User: What surface does this nanobody cover on its target, A-kinase anchor protein 6-like from Neognathae (possibly just one domain of it)?

Target: EFVSKLDELIHWLNEAMETTENWTPPKAETDSLKLYLETHLSFKLNVDSHCALKEAVVEEGRQLLELIVSQKSGLKDMLQMIASQWKELQRQIKRQHSWILRALDIIKAEILATDVSAEDEEGTGSPK

Starting nanobody: EVQLVESGGGLVQAGGSLRLSCVASGITIRGRMMAWYRQPPGNERDWVATIWGRNTNYADSVKGRFTVSRDNAKNTLYLQMNSLEPEDTATYYCWDYRSRIWGQGTLVTVSS

This is the structural model for those sequences.
């Protein structure tokens, strides 16, 4: 039933958006970033799994709008807000992904600096 | 238990302004999808405005004149109504989409 799908989607989407509001950038530390990435991917998979529900609500809502002469129920507004919130959710996921990529770049730079230092120390400290 | 209590209605001359309040209890309104509806005398309830997080949207008839907002600290939803017209006369209701709870309504009468 459309109302049941709509309720489920609104509830889930509200919780998902609230979750993104709590996000902070990851630490550029290997173990922390690994856990952060796992959480990011899990969240993204959950969002992707709701795409069918979102598409169903949007399409069924659109069909109902064609049958309704008046827009006084607010259905058009509700569908517009769902689309807007869905788009914002995707933007937040992309932003979090960018934070992960930046943290990876920092870790790579630290590893390269450590490797250069280790080579210098080993070459300096090696008797021959 | 969820409760929504509207207030701020009254008699106002055309062109005037009113601010309606909806105090929520039993829920936290932060980020929540909520709306204002109104019921003109002898008519059905009509959607007026919706707020969800930072997103707001308005019925064409009130766009530019009405503003929906919330104060999370007071757990209160507001409707600022400017440039009021006699056609805005109605009982105004606060609505929570998740709990499906209406408030009791507050009457706004706009005289010409």
């Amino acid at each position: 039933e459309f109302v049941s799908k709509l309720d489920e989607l609104i509830h889930w989407l509200n919780e998902a958006m609230e979750t993104t509001e709590n996000w902070t950038p990851p630490k550029a530390e290997t173990d922390s970033l690994k856990l952060y990435l796992e959480t990011h991917l899990s969240f993204k998979l959950n969002v992707d799994s709701h795409c069918a529900l979102k598409e169903a609500v949007v399409e069924e809502g659109r069909q109902l709008l064609e049958l309704i002469v008046s827009q006084k129920s607010g259905l058009k507004d509700m569908l517009q807000m769902i689309a807007s919130q869905w788009k914002e959710l995707q933007r937040q996921i992309k932003r979090q992904h960018s934070w992960i990529l930046r943290a990876l770049d920092i870790i790579k730079a630290e590893i390269l600096a450590t490797d250069v230092s280790a080579e210098d120390e080993e070459g300096t400290g090696s008797p021959k | 238990e969820v409760q929504l209590v509207e207030s701020g209605g009254g008699l106002v001359q055309a062109g005037g302004s009113l601010r309606l309040s909806c105090v929520a209890s039993g829920i936290t309104i932060r980020g929540r999808m909520m709306a204002w509806y109104r019921q003109p005398p002898g008519n059905e309830r009509d959607w007026v405005a919706t707020i969800w997080g930072r997103n707001t949207n308005y019925a064409d008839s009130v766009k530019g004149r009405f503003t929906v907002s919330r104060d999370n600290a007071k757990n209160t939803l507001y409707l600022q109504m400017n440039s009021l017209e006699p056609e805005d006369t109605a009982t105004y209701y606060c609505w929570d989409y998740r709990s499906r709870i209406w408030g009791q309504g507050t009457l706004v009468t706009v005289s010409s």

Expert: It covers a mostly helical face, where the target's Ile10, Leu13, Met78 and Met81 lie among polar residues such as Asp7, Asn14, Asp77 and Gln85, next to a loop bearing Lys72, Ser73 and Gly74. Numbering runs sequentially along each chain, without an antibody scheme. All structures and changes in binding here are computed, not measured. Each step alters the incumbent, the best binder so far.

User: The binder's CDR2 residue Asn55 rests on target Met81 and hydrogen-bonds to Ser84 and Gln85. Is Asn55Tyr predicted to bind worse?

Expert: Yes, worse. The variant has no reliable placement on the target, perhaps because the ring is too bulky here.

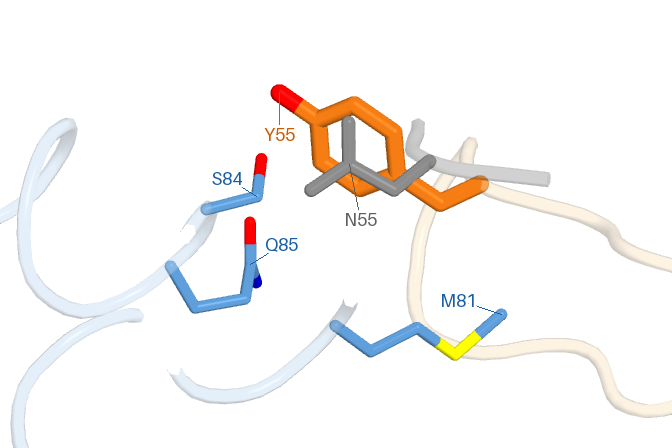
Asn55Tyr near Met81, Ser84 and Gln85, with the old side chain gray, the new one orange and target residues blue. These views use one predicted model apiece and draw its polar contacts as dashes; the text goes by what most predictions agree on, which may be fewer bonds.

User: In CDR1, Met33 touches target Ile10, Met78 and Met81; in CDR3, Arg100 forms a salt bridge with target Asp7. Should I expect Met33Ile with Arg100Tyr to leave binding intact, or change it?

Expert: Expect a large change for the worse, with no dependable model of the complex. Either isoleucine's branching near the backbone or the lost positive charge could be responsible.

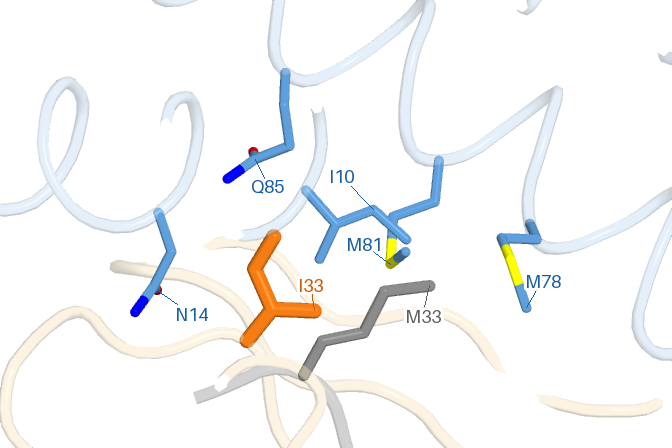
Met33Ile near target Ile10, Met78 and Met81.

User: CDR2's Trp52 lies against target Ile10, Leu13, Asn14, Met81, Ile82 and Gln85, hydrogen-bonding to Asn14. Its neighbor Ile51 grazes Met81. True or false: Ile51Pro with Trp52Tyr is predicted to bind less tightly than the incumbent.

Expert: True, far less tightly, and its position is uncertain. Proline may distort the backbone supporting the ring, so this cannot judge tyrosine alone.

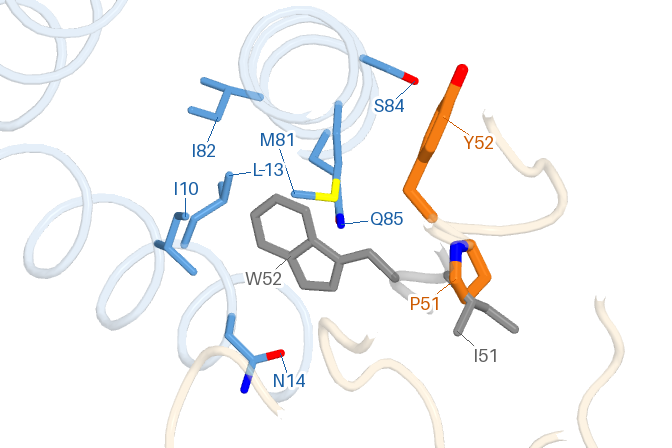
Ile51Pro and Trp52Tyr near target Ile10, Leu13 and Met81.

User: Asn57, also in CDR2, sits against target Asp77 and hydrogen-bonds to it. Will Asn57His bind worse in the model?

Expert: Yes, worse, and no clear binding arrangement emerges. Histidine can donate a hydrogen bond too, but its larger ring may fit poorly beside Asp77.

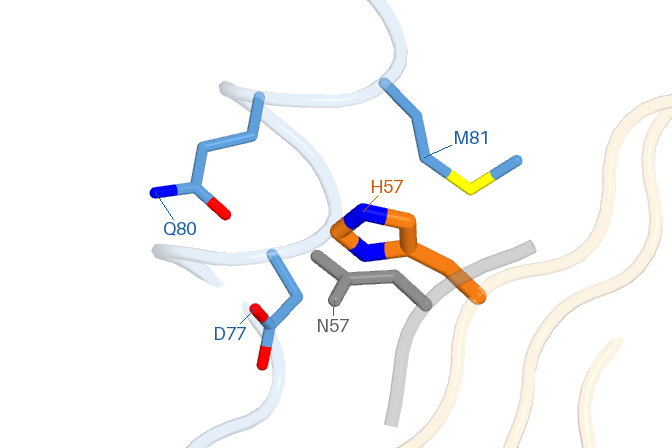
Asn57His near target Asp77, Gln80 and Met81.

User: CDR3's Arg98 touches and hydrogen-bonds to target His11 and pairs with Glu15. Should I expect Arg98Ser plus Trp52Arg, replacing the ring on target Ile10, Leu13 and Met81, to preserve binding or change it?

Expert: Change it, much for the worse, the prediction says. The complex is too uncertain to read. A charge probably suits that nonpolar patch badly, though this step cannot separate the substitutions.

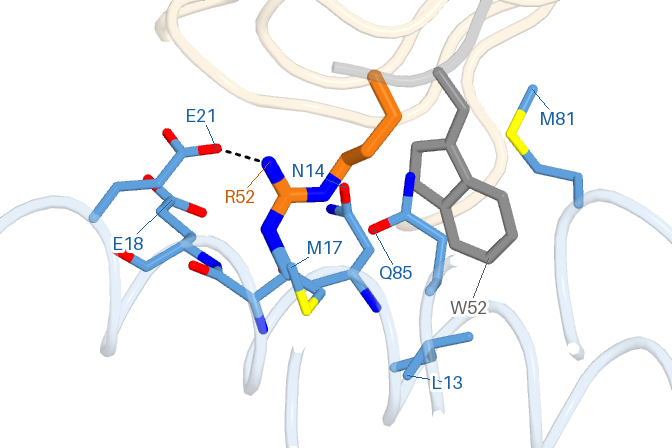
Trp52Arg near target Leu13, Asn14 and Met81.

User: Asn57Trp with Arg100Met replaces the binder's partners for target Asp77 and Asp7. True or false: predicted binding is weaker than the incumbent's.

Expert: True, much weaker, with no trustworthy placement. Crowding at 57 would agree with the histidine result, but the lost salt bridge could also matter.

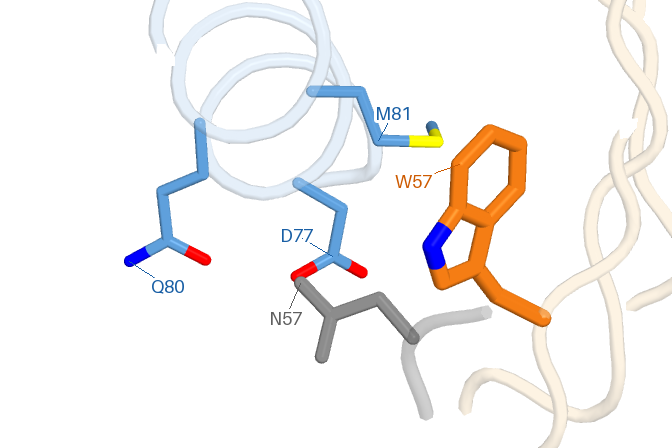
Asn57Trp near target Asp77, Gln80 and Met81.

User: Is Asn55Ser, shortening the residue that hydrogen-bonds to target Ser84 and Gln85, predicted to bind worse?

Expert: No, about equally, so the incumbent stays. Serine only brushes target Met81, Ser84 and Gln85, suggesting that those hydrogen bonds add little.

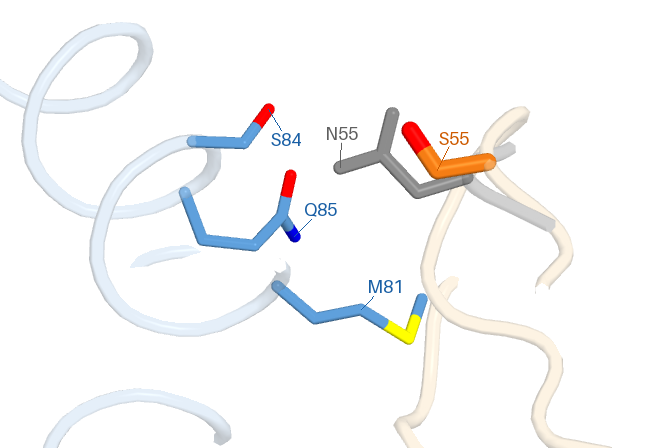
Asn55Ser near target Met81, Ser84 and Gln85.

User: Asn55Ala removes that same polar group altogether. Should I expect binding to stay intact, or change?

Expert: Expect it to stay intact, and Asn55 is kept. Alanine still rests on target Met81. Size seems more important here than polarity, perhaps because water can satisfy the target's Ser84 and Gln85.

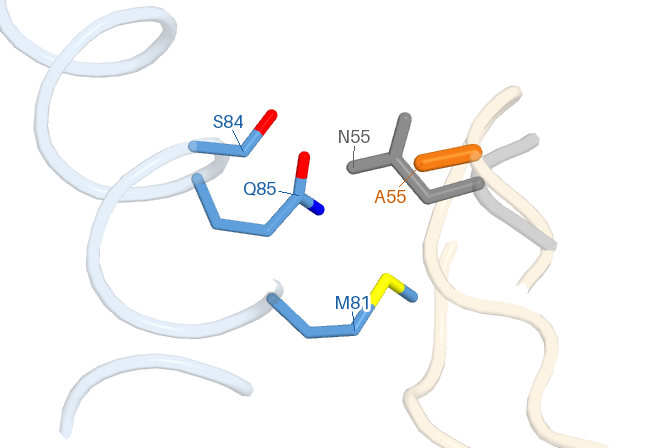
Asn55Ala near target Met81, Ser84 and Gln85.

User: Ile51Val with Trp52Asp changes the residue skimming target Met81 and the ring covering Ile10, Leu13 and Met81. True or false: modelled binding is weaker than the incumbent's.

Expert: True, far weaker, and the docking is unresolved. A short acid on a hydrophobic surface is the likelier cause, although valine is untested alone.

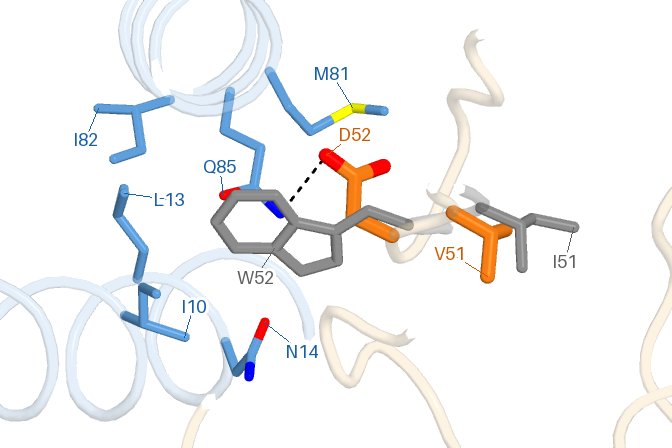
Ile51Val and Trp52Asp near target Ile10, Leu13 and Met81.

User: Is Arg98Ser alone, giving up arginine's bonds to target His11 and Glu15, predicted to bind worse?

Expert: No, better, and it becomes the incumbent. Serine makes only glancing contact with target Ile10, His11 and Asn14. In the binder's framework, Trp47 gains contact with target Ser73 but loses its backbone hydrogen bond to Lys72, and Asp46 stops resting on Lys72. These contacts do not explain the gain. The result does point to Trp52Arg as the trouble in the earlier pair.

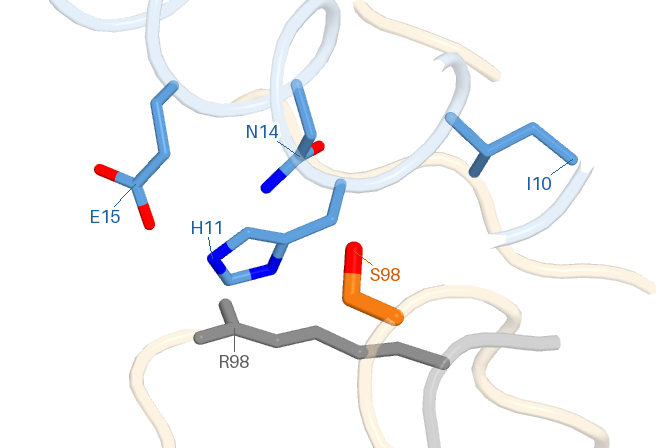
Arg98Ser near target Ile10, His11, Asn14 and Glu15.

User: Should I expect Met33Leu, at the binder position touching target Ile10, Met78 and Met81, to leave binding intact or change it?

Expert: Expect a large change for the better; this is the new incumbent. Leucine's own contact narrows to target Ile10. Meanwhile, binder Tyr37 hydrogen-bonds to the backbone of target Ser73, Asp46 rests on and salt-bridges to Lys72, and Trp47 leaves Ser73. Leucine is less flexible than methionine and branches farther out than isoleucine, which may help the binder seat, though the contacts leave the size of the gain unexplained.

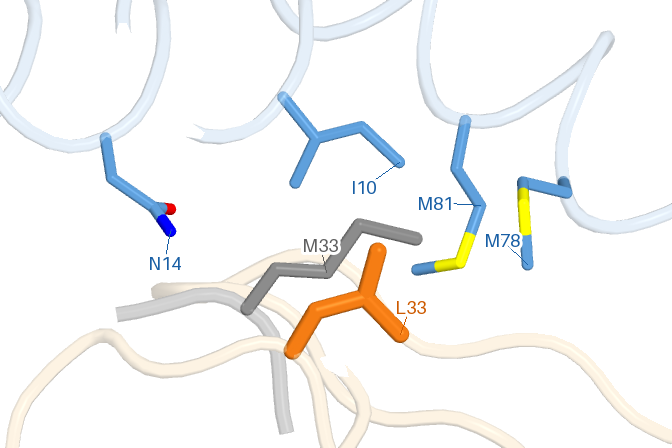
Met33Leu near target Ile10, Met78 and Met81.

User: Asn55 now simply rests on target Met81. True or false: Asn55Tyr is predicted to bind less tightly than this incumbent.

Expert: True, less tightly. Tyrosine lies against target Ser84 instead of Met81, again suggesting that a large ring fits poorly where smaller residues do fit.

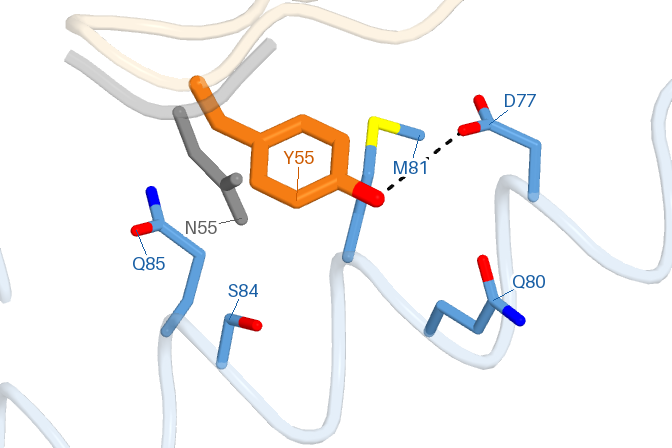
Asn55Tyr near target Met81, Ser84 and Gln85.

User: Trp52 still spans target Ile10, Leu13, Asn14, Met81, Ile82 and Gln85. Will Trp52Ser bind worse in the prediction?

Expert: Yes, far worse, with no credible arrangement of the complex. This substitution comes alone, so position 52 itself matters, probably because serine leaves the hydrophobic patch uncovered.

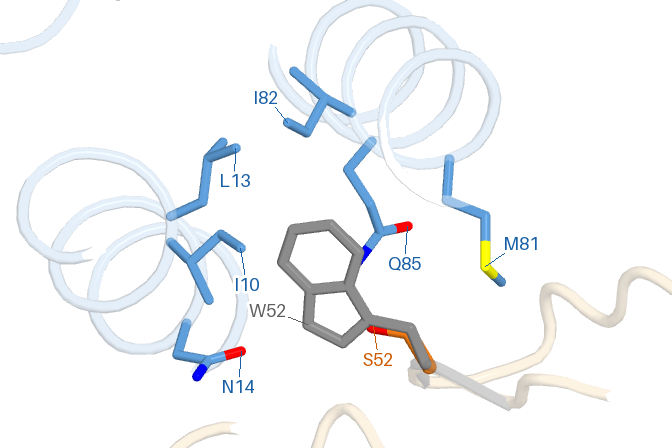
Trp52Ser laid onto the incumbent's pose, near target Ile10, Leu13 and Met81.

User: CDR1's Arg30 now pairs with target Glu21. Should I expect Arg30Lys with Trp52Phe, a smaller ring for that same patch, to preserve binding or change it?

Expert: Preserve it, by the prediction, so neither is carried forward. Lysine lies against target Glu18 and forms a salt bridge there. Phenylalanine loses Ile82 and the hydrogen bond to Asn14, but keeps the other target contacts and hydrogen-bonds through its backbone to Gln85. A plain aromatic ring appears sufficient.

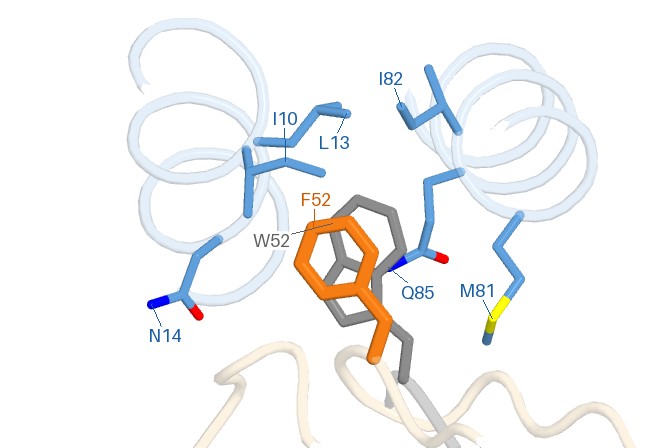
Trp52Phe near target Ile10, Leu13, Met81 and Gln85.

User: CDR2's Thr50 hydrogen-bonds to target Asp77 and touches Met81, next to Trp52's patch. True or false: Thr50Phe with Trp52Phe is predicted to bind less tightly than the incumbent.

Expert: False; the model has it binding more tightly, and both substitutions enter the incumbent. Phe50 spreads over target Gly74, Asp77, Met78 and Met81, while Phe52 sits as in the previous step. Binder Leu33 reaches target Met78, Tyr37 rests on Ser73, and Arg54 pairs with Glu21. The binder's Asp46 loses its salt bridge to Lys72, and Asn57 its earlier contacts with Asp77. Broader nonpolar coverage by Phe50 is a plausible reason, but it may depend on the smaller ring at 52.

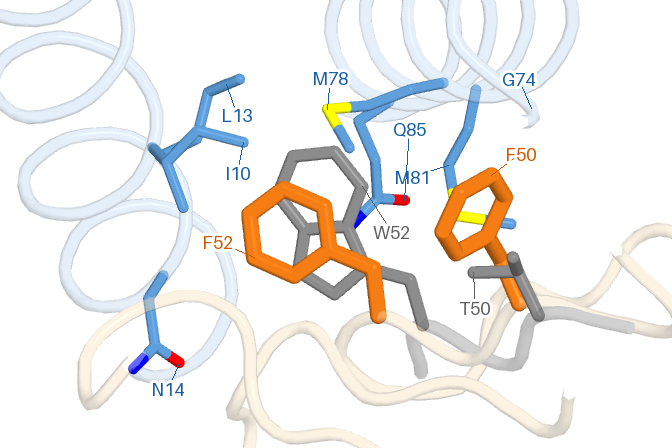
Thr50Phe and Trp52Phe near target Ile10, Gly74, Met78 and Met81.

User: Gly31 in CDR1 just skirts target Asn14. Is Gly31Asp predicted to bind worse?

Expert: Yes, far worse, and it cannot be placed with confidence. Aspartate may be repelled by the target's Glu18 and Glu21, or the loop may need glycine's small size and flexibility.

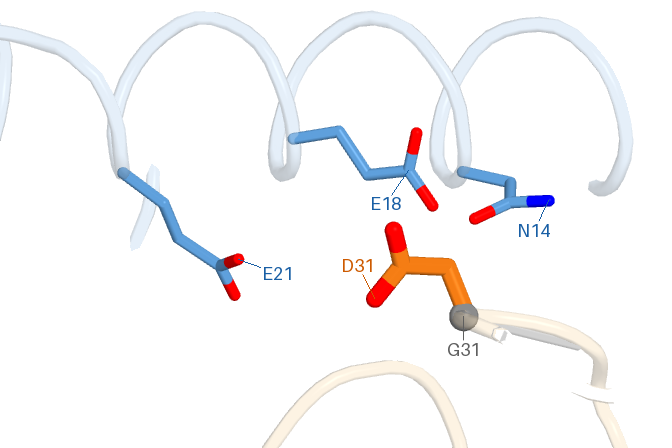
Gly31Asp laid onto the incumbent's pose, near target Asn14, Glu18 and Glu21.

User: Phe52 covers target Ile10, Leu13, Asn14, Met81 and Gln85. Should I expect Phe52Ile to leave binding intact, or change it?

Expert: Expect a large change for the worse. Isoleucine keeps only Met81. Being hydrophobic is apparently not enough; spanning this patch seems to take a broad, flat ring.

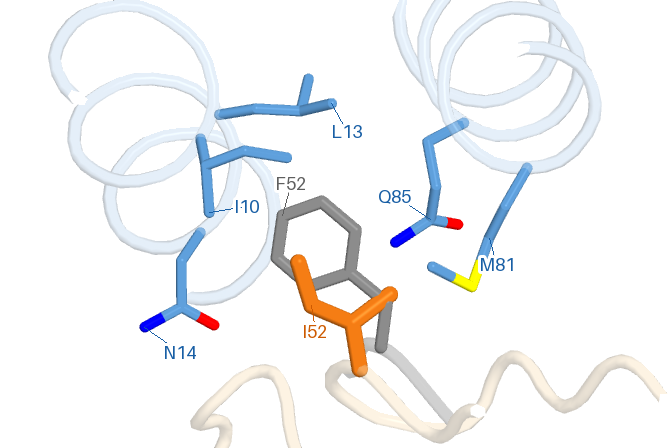
Phe52Ile near target Ile10, Leu13 and Met81.

User: Which design comes out best overall?

Expert: The one carrying Arg98Ser, Met33Leu, Thr50Phe and Trp52Phe. It is predicted to bind far better than the starting nanobody, with a confidently modelled interface.

Final nanobody: EVQLVESGGGLVQAGGSLRLSCVASGITIRGRLMAWYRQPPGNERDWVAFIFGRNTNYADSVKGRFTVSRDNAKNTLYLQMNSLEPEDTATYYCWDYSSRIWGQGTLVTVSS

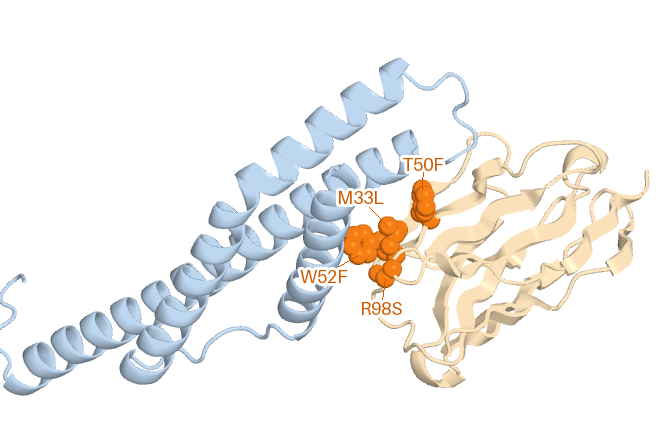
The whole final complex, with the target pale blue, the binder pale orange and side chains that differ from the start as orange spheres.

User: What does this target want from a binder?

Expert: The predictions favor close nonpolar coverage of the target's Ile10, Leu13, Met78 and Met81. On the binder, that means leucine at 33 and phenylalanine or tryptophan at 52, with phenylalanines at both 50 and 52 the best pairing tried. Trp95 and Tyr97, never varied, add contact with target Met78.

Around that center, the predictions favor serine over arginine at binder position 98, glycine over aspartate at 31, and asparagine over histidine at 57. Position 55 accepts asparagine, serine or alanine. The binder's framework holds the target's Lys72 to Gly74 loop, while Arg54 and Arg100 pair with target Glu21 and Asp7, though no step isolates their worth.

The models argue against small or aliphatic residues at 52, and probably charged ones too, against bulky rings at 55 and 57, and against keeping a residue merely because it makes a hydrogen bond or salt bridge.